The binder covered a largely nonpolar patch on the molybdopterin synthase sulfur carrier subunit from Actinomycetota. This surface ran across the target's strands and adjoining loops, with a helix presenting an arginine at one edge and the C-terminal tail, ending in two glycines, at another. All complexes described here were modelled, and the binding outcomes were predicted from them rather than measured.

Target sequence: MTVTVRYFAGARAAAGVTTESREAASLAELVGQIVDDHGERLERVLTACSFLVDGTQTRDRSLVLSPGAVVDVLPPFAGG

Starting minibinder, 77 residues: SISENDALGKIFILQDEAVMKYGDDEKKLKKVVKKIKKKFKGKLSKKTFKKNVIRNAKALGSKKAAKIFIKLAKKLV

Structure prediction before any mutation:
């Protein structure tokens, strides 16, 4: 599954890129890949981040990703 | 339809994108705040919108842009 990852604010700084494409079937697989490639700084930031999958917030790392899904990596924000 | 929580996340994204595009250009950031307010009118109270813009500003990683967003939220909302 080709998905697009978008990084915002502190997550962007930790990842060193604004956007990238990944081949992943689930959110858990995607998270494993980006941690492996971007390192410990991103891993620490991700503990506090929220994930939006196609605009909907999720905490379910087993969530299956559809082809062309957009995953937004957001630091903590007001209202949720 | 969109939940209030999803709307608040989208506002953060729009604020961050604005900082990436315009930096601390207050005139451009003002136009962005006006557009966001219009887009989410009726989905969020003015009070909730103001609080969210201010809170997000503190998380954007630019102190200058944060001050501008806080000023604009207080002035325009």
């Amino acid at each position: 599954m080709t998905v697009t990852v978008r990084y915002f604010a502190g997550a962007r700084a930790a990842a060193g890129v604004t956007t990238e494409s990944r081949e992943a079937a689930s959110l858990a697989e995607l998270v494993g890949q980006i941690v492996d490639d971007h390192g410990e700084r991103l891993e620490r930031v991700l503990t506090a981040c929220s994930f939006l999958v196609d605009g909907t917030q999720t905490r379910d790392r087993s969530l299956v990703l559809s082809p062309g899904a957009v995953v937004d990596v957001l630091p903590p924000f007001a209202g949720g | 339809s969109i939940s209030e929580n999803d709307a608040l996340g989208k506002i953060f994204i729009l604020q961050d994108e604005a900082v990436m595009k315009y930096g601390d250009d207050e005139k451009k950031l003002k136009k962005v705040v006006k557009k966001i307010k219009k887009k989410f009118k009726g989905k969020l109270s003015k009070k909730t919108f103001k609080k969210n813009v201010i809170r997000n500003a503190k998380a954007l990683g630019s102190k200058k842009a944060a001050k501008i967003f806080i000023k604009l939220a207080k002035k325009l909302v």

The binder's first helix supplied most of the starting interface. Its F12 lay against target L74, P75 and F77, and its I13 against target F8, D72 and L74. Binder D16 and E17 formed salt bridges with target R12 and R6, respectively, while binder M20 rested on target R12 and T18.

## Trial 1: G9Y/E17Q

With G9Y/E17Q, the design was predicted to bind better than the start. Binder G9 had only grazed target L74 and F77, whereas tyrosine lay against both and reached target L52 and Q57. Binder Q17 gave up the salt bridge to target R6. Replacing glycine may have filled space or steadied the first helix, but neither substitution was tested alone. Both were carried forward.

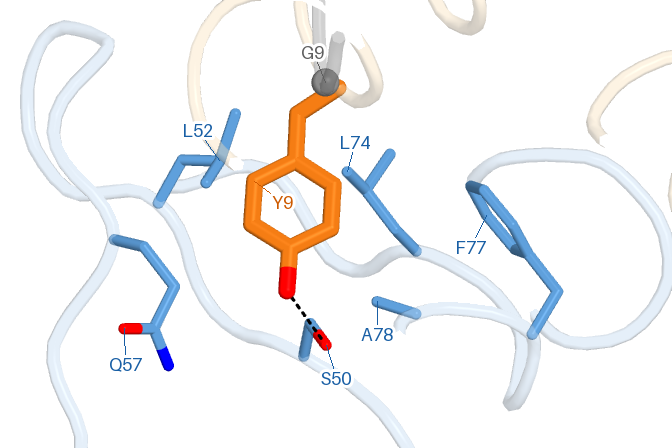
G9Y near target L52, Q57, L74 and F77, with the old side chain gray, the new one orange and target residues blue. In every panel, a dashed line is a polar contact in that particular model; the text follows the consensus of the predictions, so the two can differ.

## Trial 2: D16N

D16N was predicted to bind far worse than the best design so far. Binder D16 had touched target F8, hydrogen-bonded to the backbone of target A9 and paired with target R12. The variant could not be placed reliably on the target. Asparagine is nearly the same size as aspartate but neutral, which suggested that the negative charge mattered.

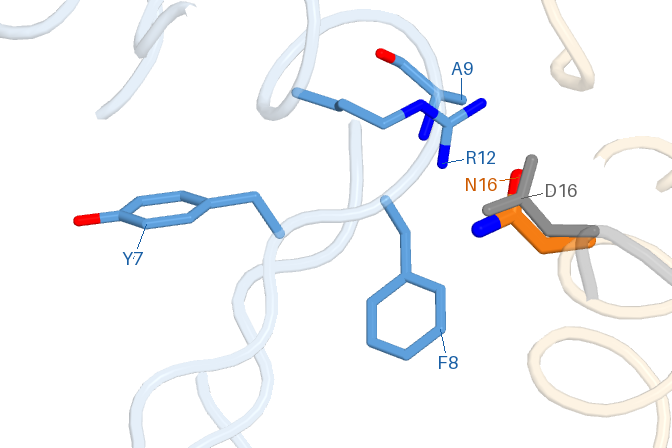
D16N overlaid on the earlier design's pose, beside target F8, A9 and R12.

## Trial 3: D6E/F12N

Predicted binding was far worse for D6E/F12N, and no dependable complex emerged. Binder D6 had merely brushed target Q57, but binder F12 had nestled among target F8, L74, P75 and F77. A small polar amide would cover that greasy patch poorly, making F12N the likelier cause, though it was not isolated.

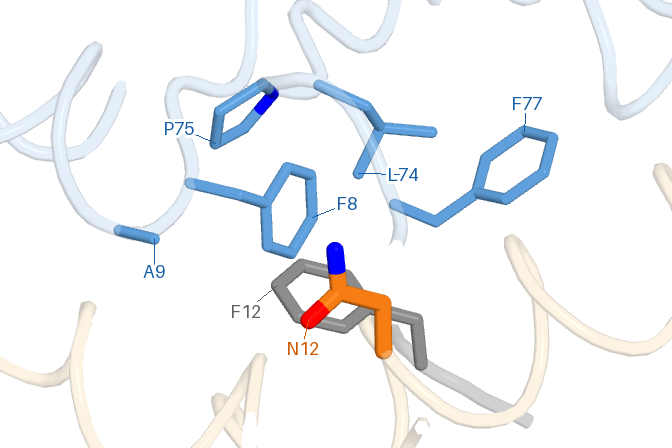
F12N with target F8, L74, P75 and F77.

## Trial 4: F12E/Q17H

The F12E/Q17H variant was also predicted to bind far worse, with its placement uncertain. Binder Q17 had made only glancing contact with target R6 and F8. The more plausible problem was again at binder position 12, where burying a carboxylate against nonpolar side chains would be costly.

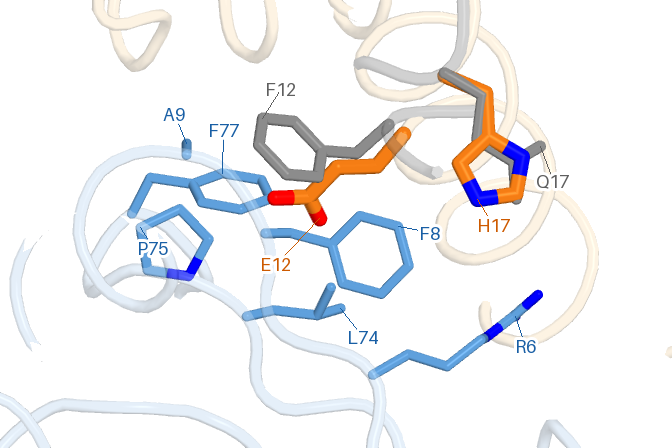
F12E/Q17H overlaid on the earlier pose, near target R6, F8, L74 and P75.

## Trial 5: Y9F/D16Y

Y9F/D16Y gave far worse predicted binding and no trustworthy pose. Binder position 9, facing target L52, Q57, L74 and F77, lost only a hydroxyl. Binder position 16 exchanged the carboxylate that paired with target R12 for a bulky ring. Given the D16N result, that exchange could have been sufficient.

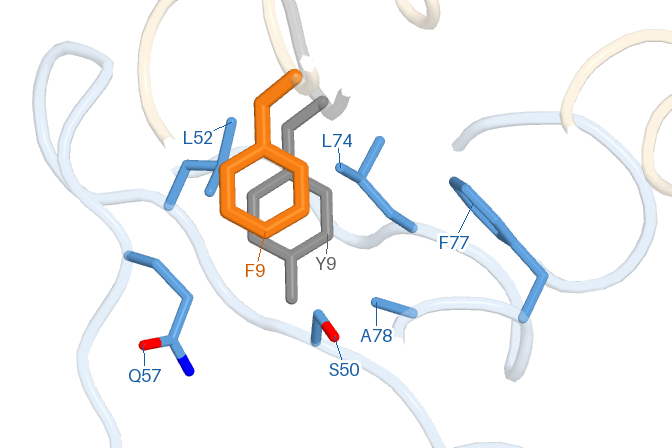
Y9F overlaid on the earlier pose, among target L52, Q57, L74 and F77.

## Trial 6: Y9A/R55K

Y9A/R55K was predicted to bind about as well as the best design so far. Of the tyrosine's partners, alanine retained only target L52, and binder F12 lost target F77. Meanwhile binder K55, in the third helix, settled against target A78, which arginine had only skimmed, and binder L8 met target G79. Neither substitution was kept.

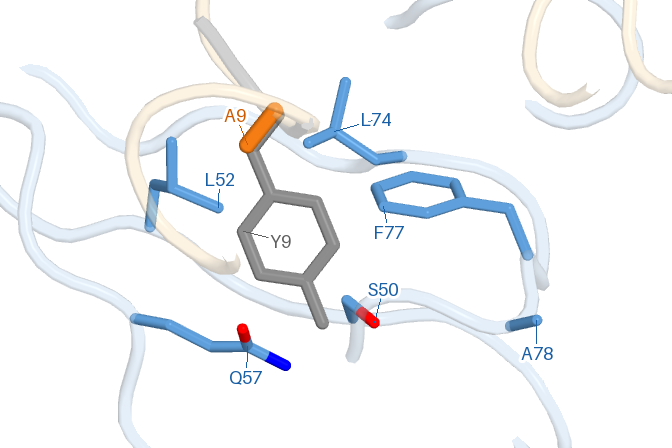
Y9A beside target L52, Q57, L74 and A78.

## Trial 7: Y9A

On its own, Y9A again left predicted binding about the same. Binder A9 touched target L52, binder I13 gained target L74, and binder F12 lost target F77. The ring therefore seemed dispensable at this stage, even without R55K. The gain in trial 1 might have come from reaching target L52, from removing a flexible glycine, or from E17Q. The binder kept Y9.

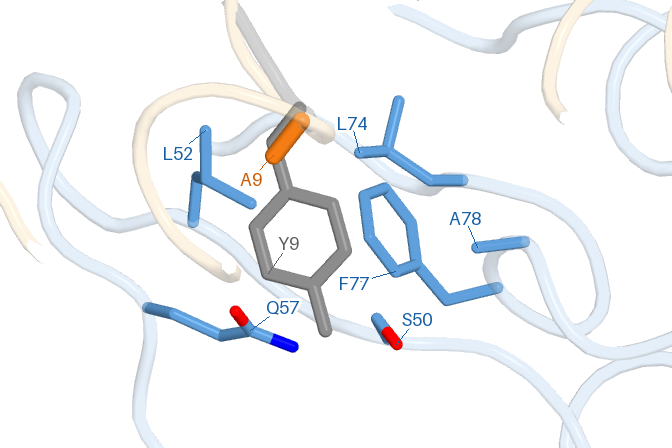
Y9A with target S50, L52, L74 and F77.

## Trial 8: L8N/R55K

L8N/R55K made little difference to predicted binding and was not retained. Binder L8 had just reached target F77, whereas asparagine lay against target G79 and hydrogen-bonded to its backbone. Binder K55 only grazed that glycine. The new bond may have done little more than replace bonds to water.

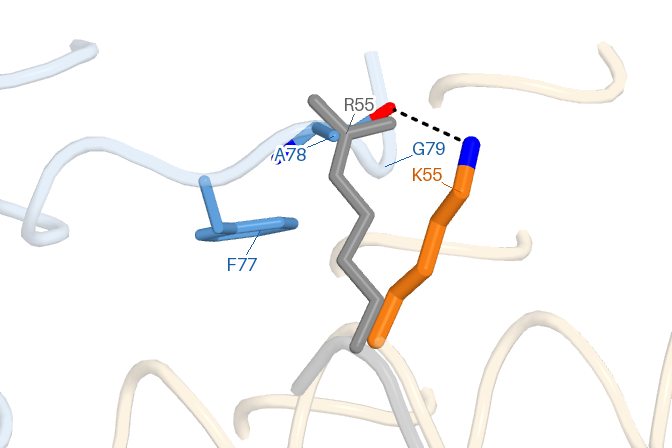
R55K near target F77, A78 and G79.

## Trial 9: N5L

The N5L variant was predicted to bind much like the best design so far and was set aside. Binder N5, in a loop, had hydrogen-bonded to target Q57 in the starting design but no longer made a lasting contact. Leucine made none either, consistent with a position that contributed little.

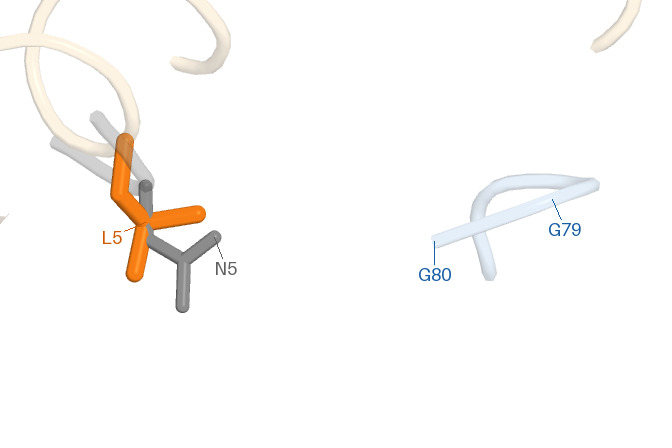
N5L with target G79 and G80.

## Trial 10: L8P

L8P was predicted to bind far better and became the best design so far. Where leucine had brushed target F77, proline sat against target G79. Neighbouring contacts shifted too: binder Y9 and F12 both left target F77, gaining target G79 and A78, respectively. Binder I13 gained target L74, and binder M20 lost target T18.

Proline restricts the backbone and is often tolerated near the beginning of a helix. Here its compact ring may have let the target's tail lie more favorably along the binder. Simply reaching target G79 seemed insufficient, since asparagine had done so in trial 8.

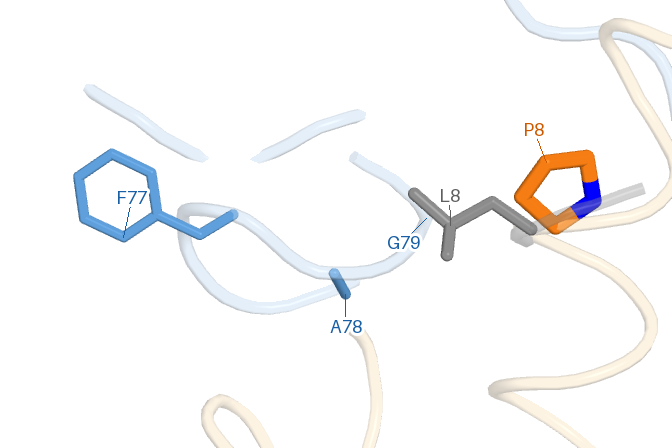
L8P beside target F77, A78 and G79.

## Trial 11: Y9F/N56W

Against the new best design, Y9F/N56W was predicted to bind far worse. Binder N56, in the third helix, had hydrogen-bonded to the backbone of target G79; tryptophan instead lay on target P75, P76 and F77. Binder F9 kept target L52, Q57 and L74 but traded target A78 and G79 for S50 and F77. Binder P8 and F12 also lost target G79 and A78, respectively. The pair apparently undid the tail arrangement seen with L8P, though each substitution's share was unresolved.

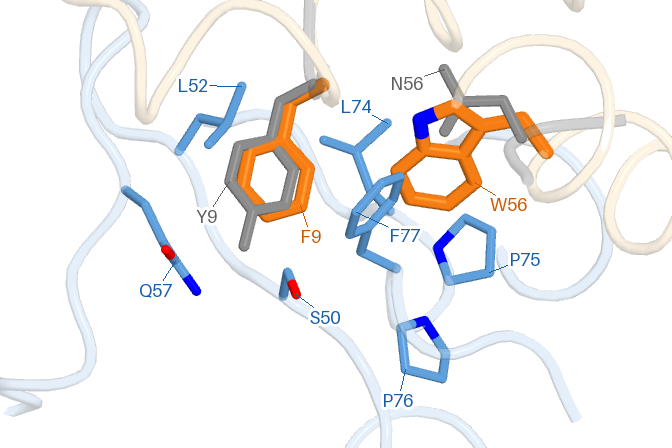
Y9F/N56W among target L52, L74, P75, P76 and F77.

## Trial 12: D16Y/M20W

For D16Y/M20W, the prediction was far worse binding, with no reliable placement. Binder D16 and M20 had both engaged target R12, one through charge and the other through side-chain contact. Two large rings may have crowded this edge, although losing the aspartate could explain the result without crowding.

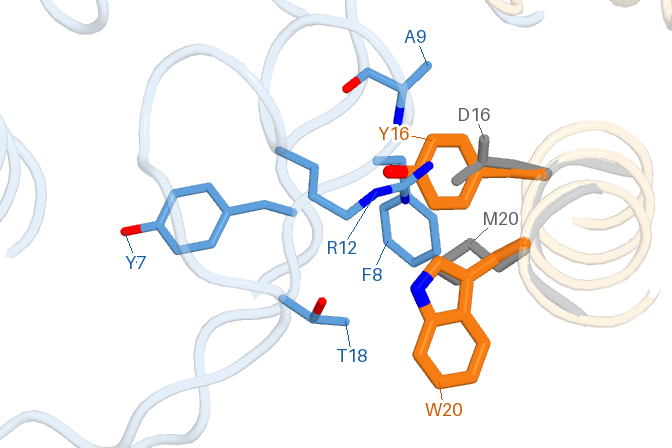
D16Y/M20W overlaid on the earlier pose, near target F8, A9, R12 and T18.

## Trial 13: I13H/D16F

I13H/D16F was likewise predicted to bind far worse, and its complex was uncertain. Binder I13 had fitted against target F8, D72 and L74, a site that the more polar histidine might suit less well. Phenylalanine could reproduce neither binder D16's salt bridge nor its hydrogen bond, so the histidine's own effect could not be judged.

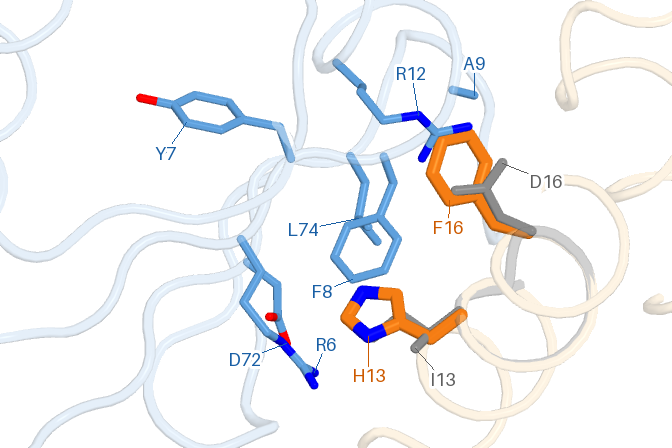
I13H/D16F overlaid on the earlier pose, with target F8, R12, D72 and L74.

## Trial 14: N56A/F69L

The design carrying N56A/F69L was predicted to bind worse. Alanine lost the hydrogen bond to target G79, and binder Y9 and F12 shifted from target A78 back to F77. As in trial 11, this suggested that binder N56 helped position the tail. Binder position 69, in the fourth helix, had no persistent target contact with either side chain, but an effect on the binder's fold remained possible.

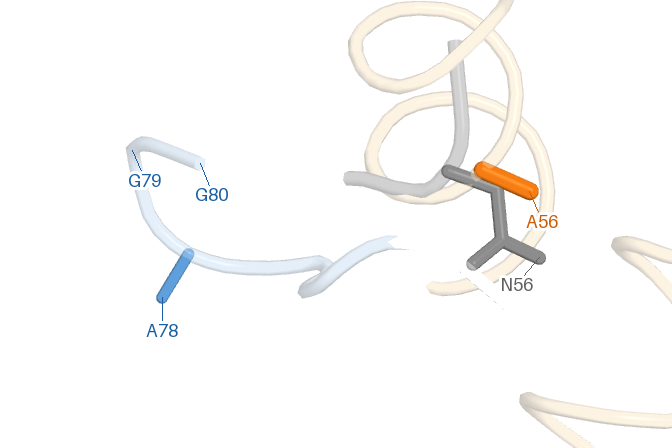
N56A near target A78, G79 and G80.

## Trial 15: I13V/A59M

Predicted binding worsened with I13V/A59M. The shorter valine kept target F8 but no longer reached target D72 or L74. In the third helix, binder M59 met target F77 where alanine had met target A78, and elsewhere binder Q17 gained target F8. Either thinner coverage of the strands or extra bulk beside the tail could have been responsible.

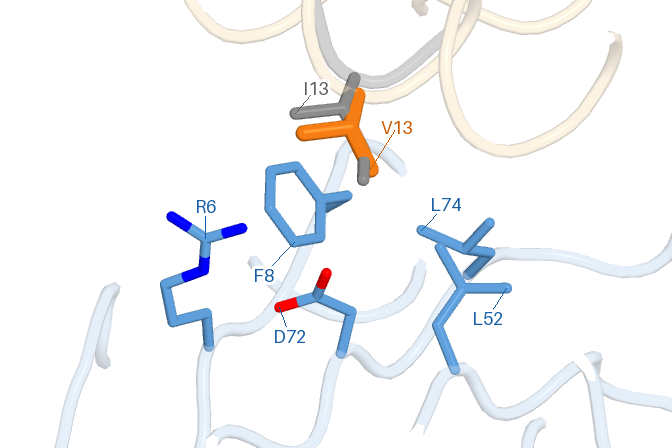
I13V with target F8, D72 and L74.

## Trial 16: K10I/K51R

K10I/K51R was predicted to bind better, and both substitutions were kept. Binder I10 rested on target G55, which lysine had only skimmed, while binder Q17 gained target F8 and binder M20 regained target T18. A branched nonpolar side chain may have fitted more closely against the loop glycine. Binder position 51 had no lasting target contact before or after, but an indirect contribution could not be excluded.

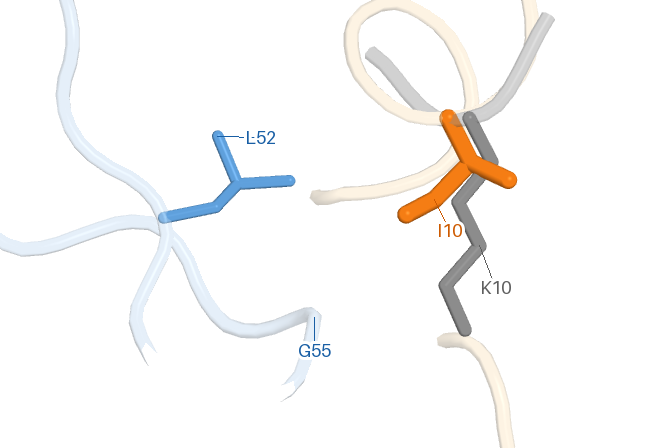
K10I beside target L52 and G55.

## The resulting design

The best design overall carried L8P/G9Y/K10I/E17Q/K51R. It was predicted to bind far better than the start, and its interface was modelled with confidence.

Final sequence: SISENDAPYIIFILQDQAVMKYGDDEKKLKKVVKKIKKKFKGKLSKKTFKRNVIRNAKALGSKKAAKIFIKLAKKLV

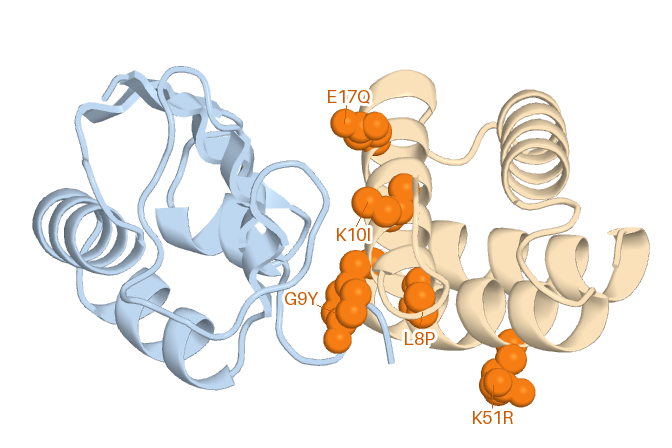
The whole final complex, with the target pale blue, the binder pale orange and side chains that differ from the start as orange spheres.

The predictions favored a binder with aspartate at position 16, pairing with target R12 and bonding to the backbone of target A9. Every variant lacking it fared far worse, even with asparagine. They also favored phenylalanine at binder position 12 and isoleucine at 13 over the patch around target F8 and L74, although that evidence came from paired substitutions. Polar or smaller replacements there appeared best avoided.

Along the target's tail, the models favored proline at binder position 8 and, less certainly, a hydrogen-bonding asparagine at 56 and a small residue at 59, together engaging target A78 and G79. Variants that traded those contacts for target F77 were predicted to bind worse. Binder position 9 accepted tyrosine or alanine before the proline was introduced, and isoleucine at binder position 10 was a plausible benefit beside target G55.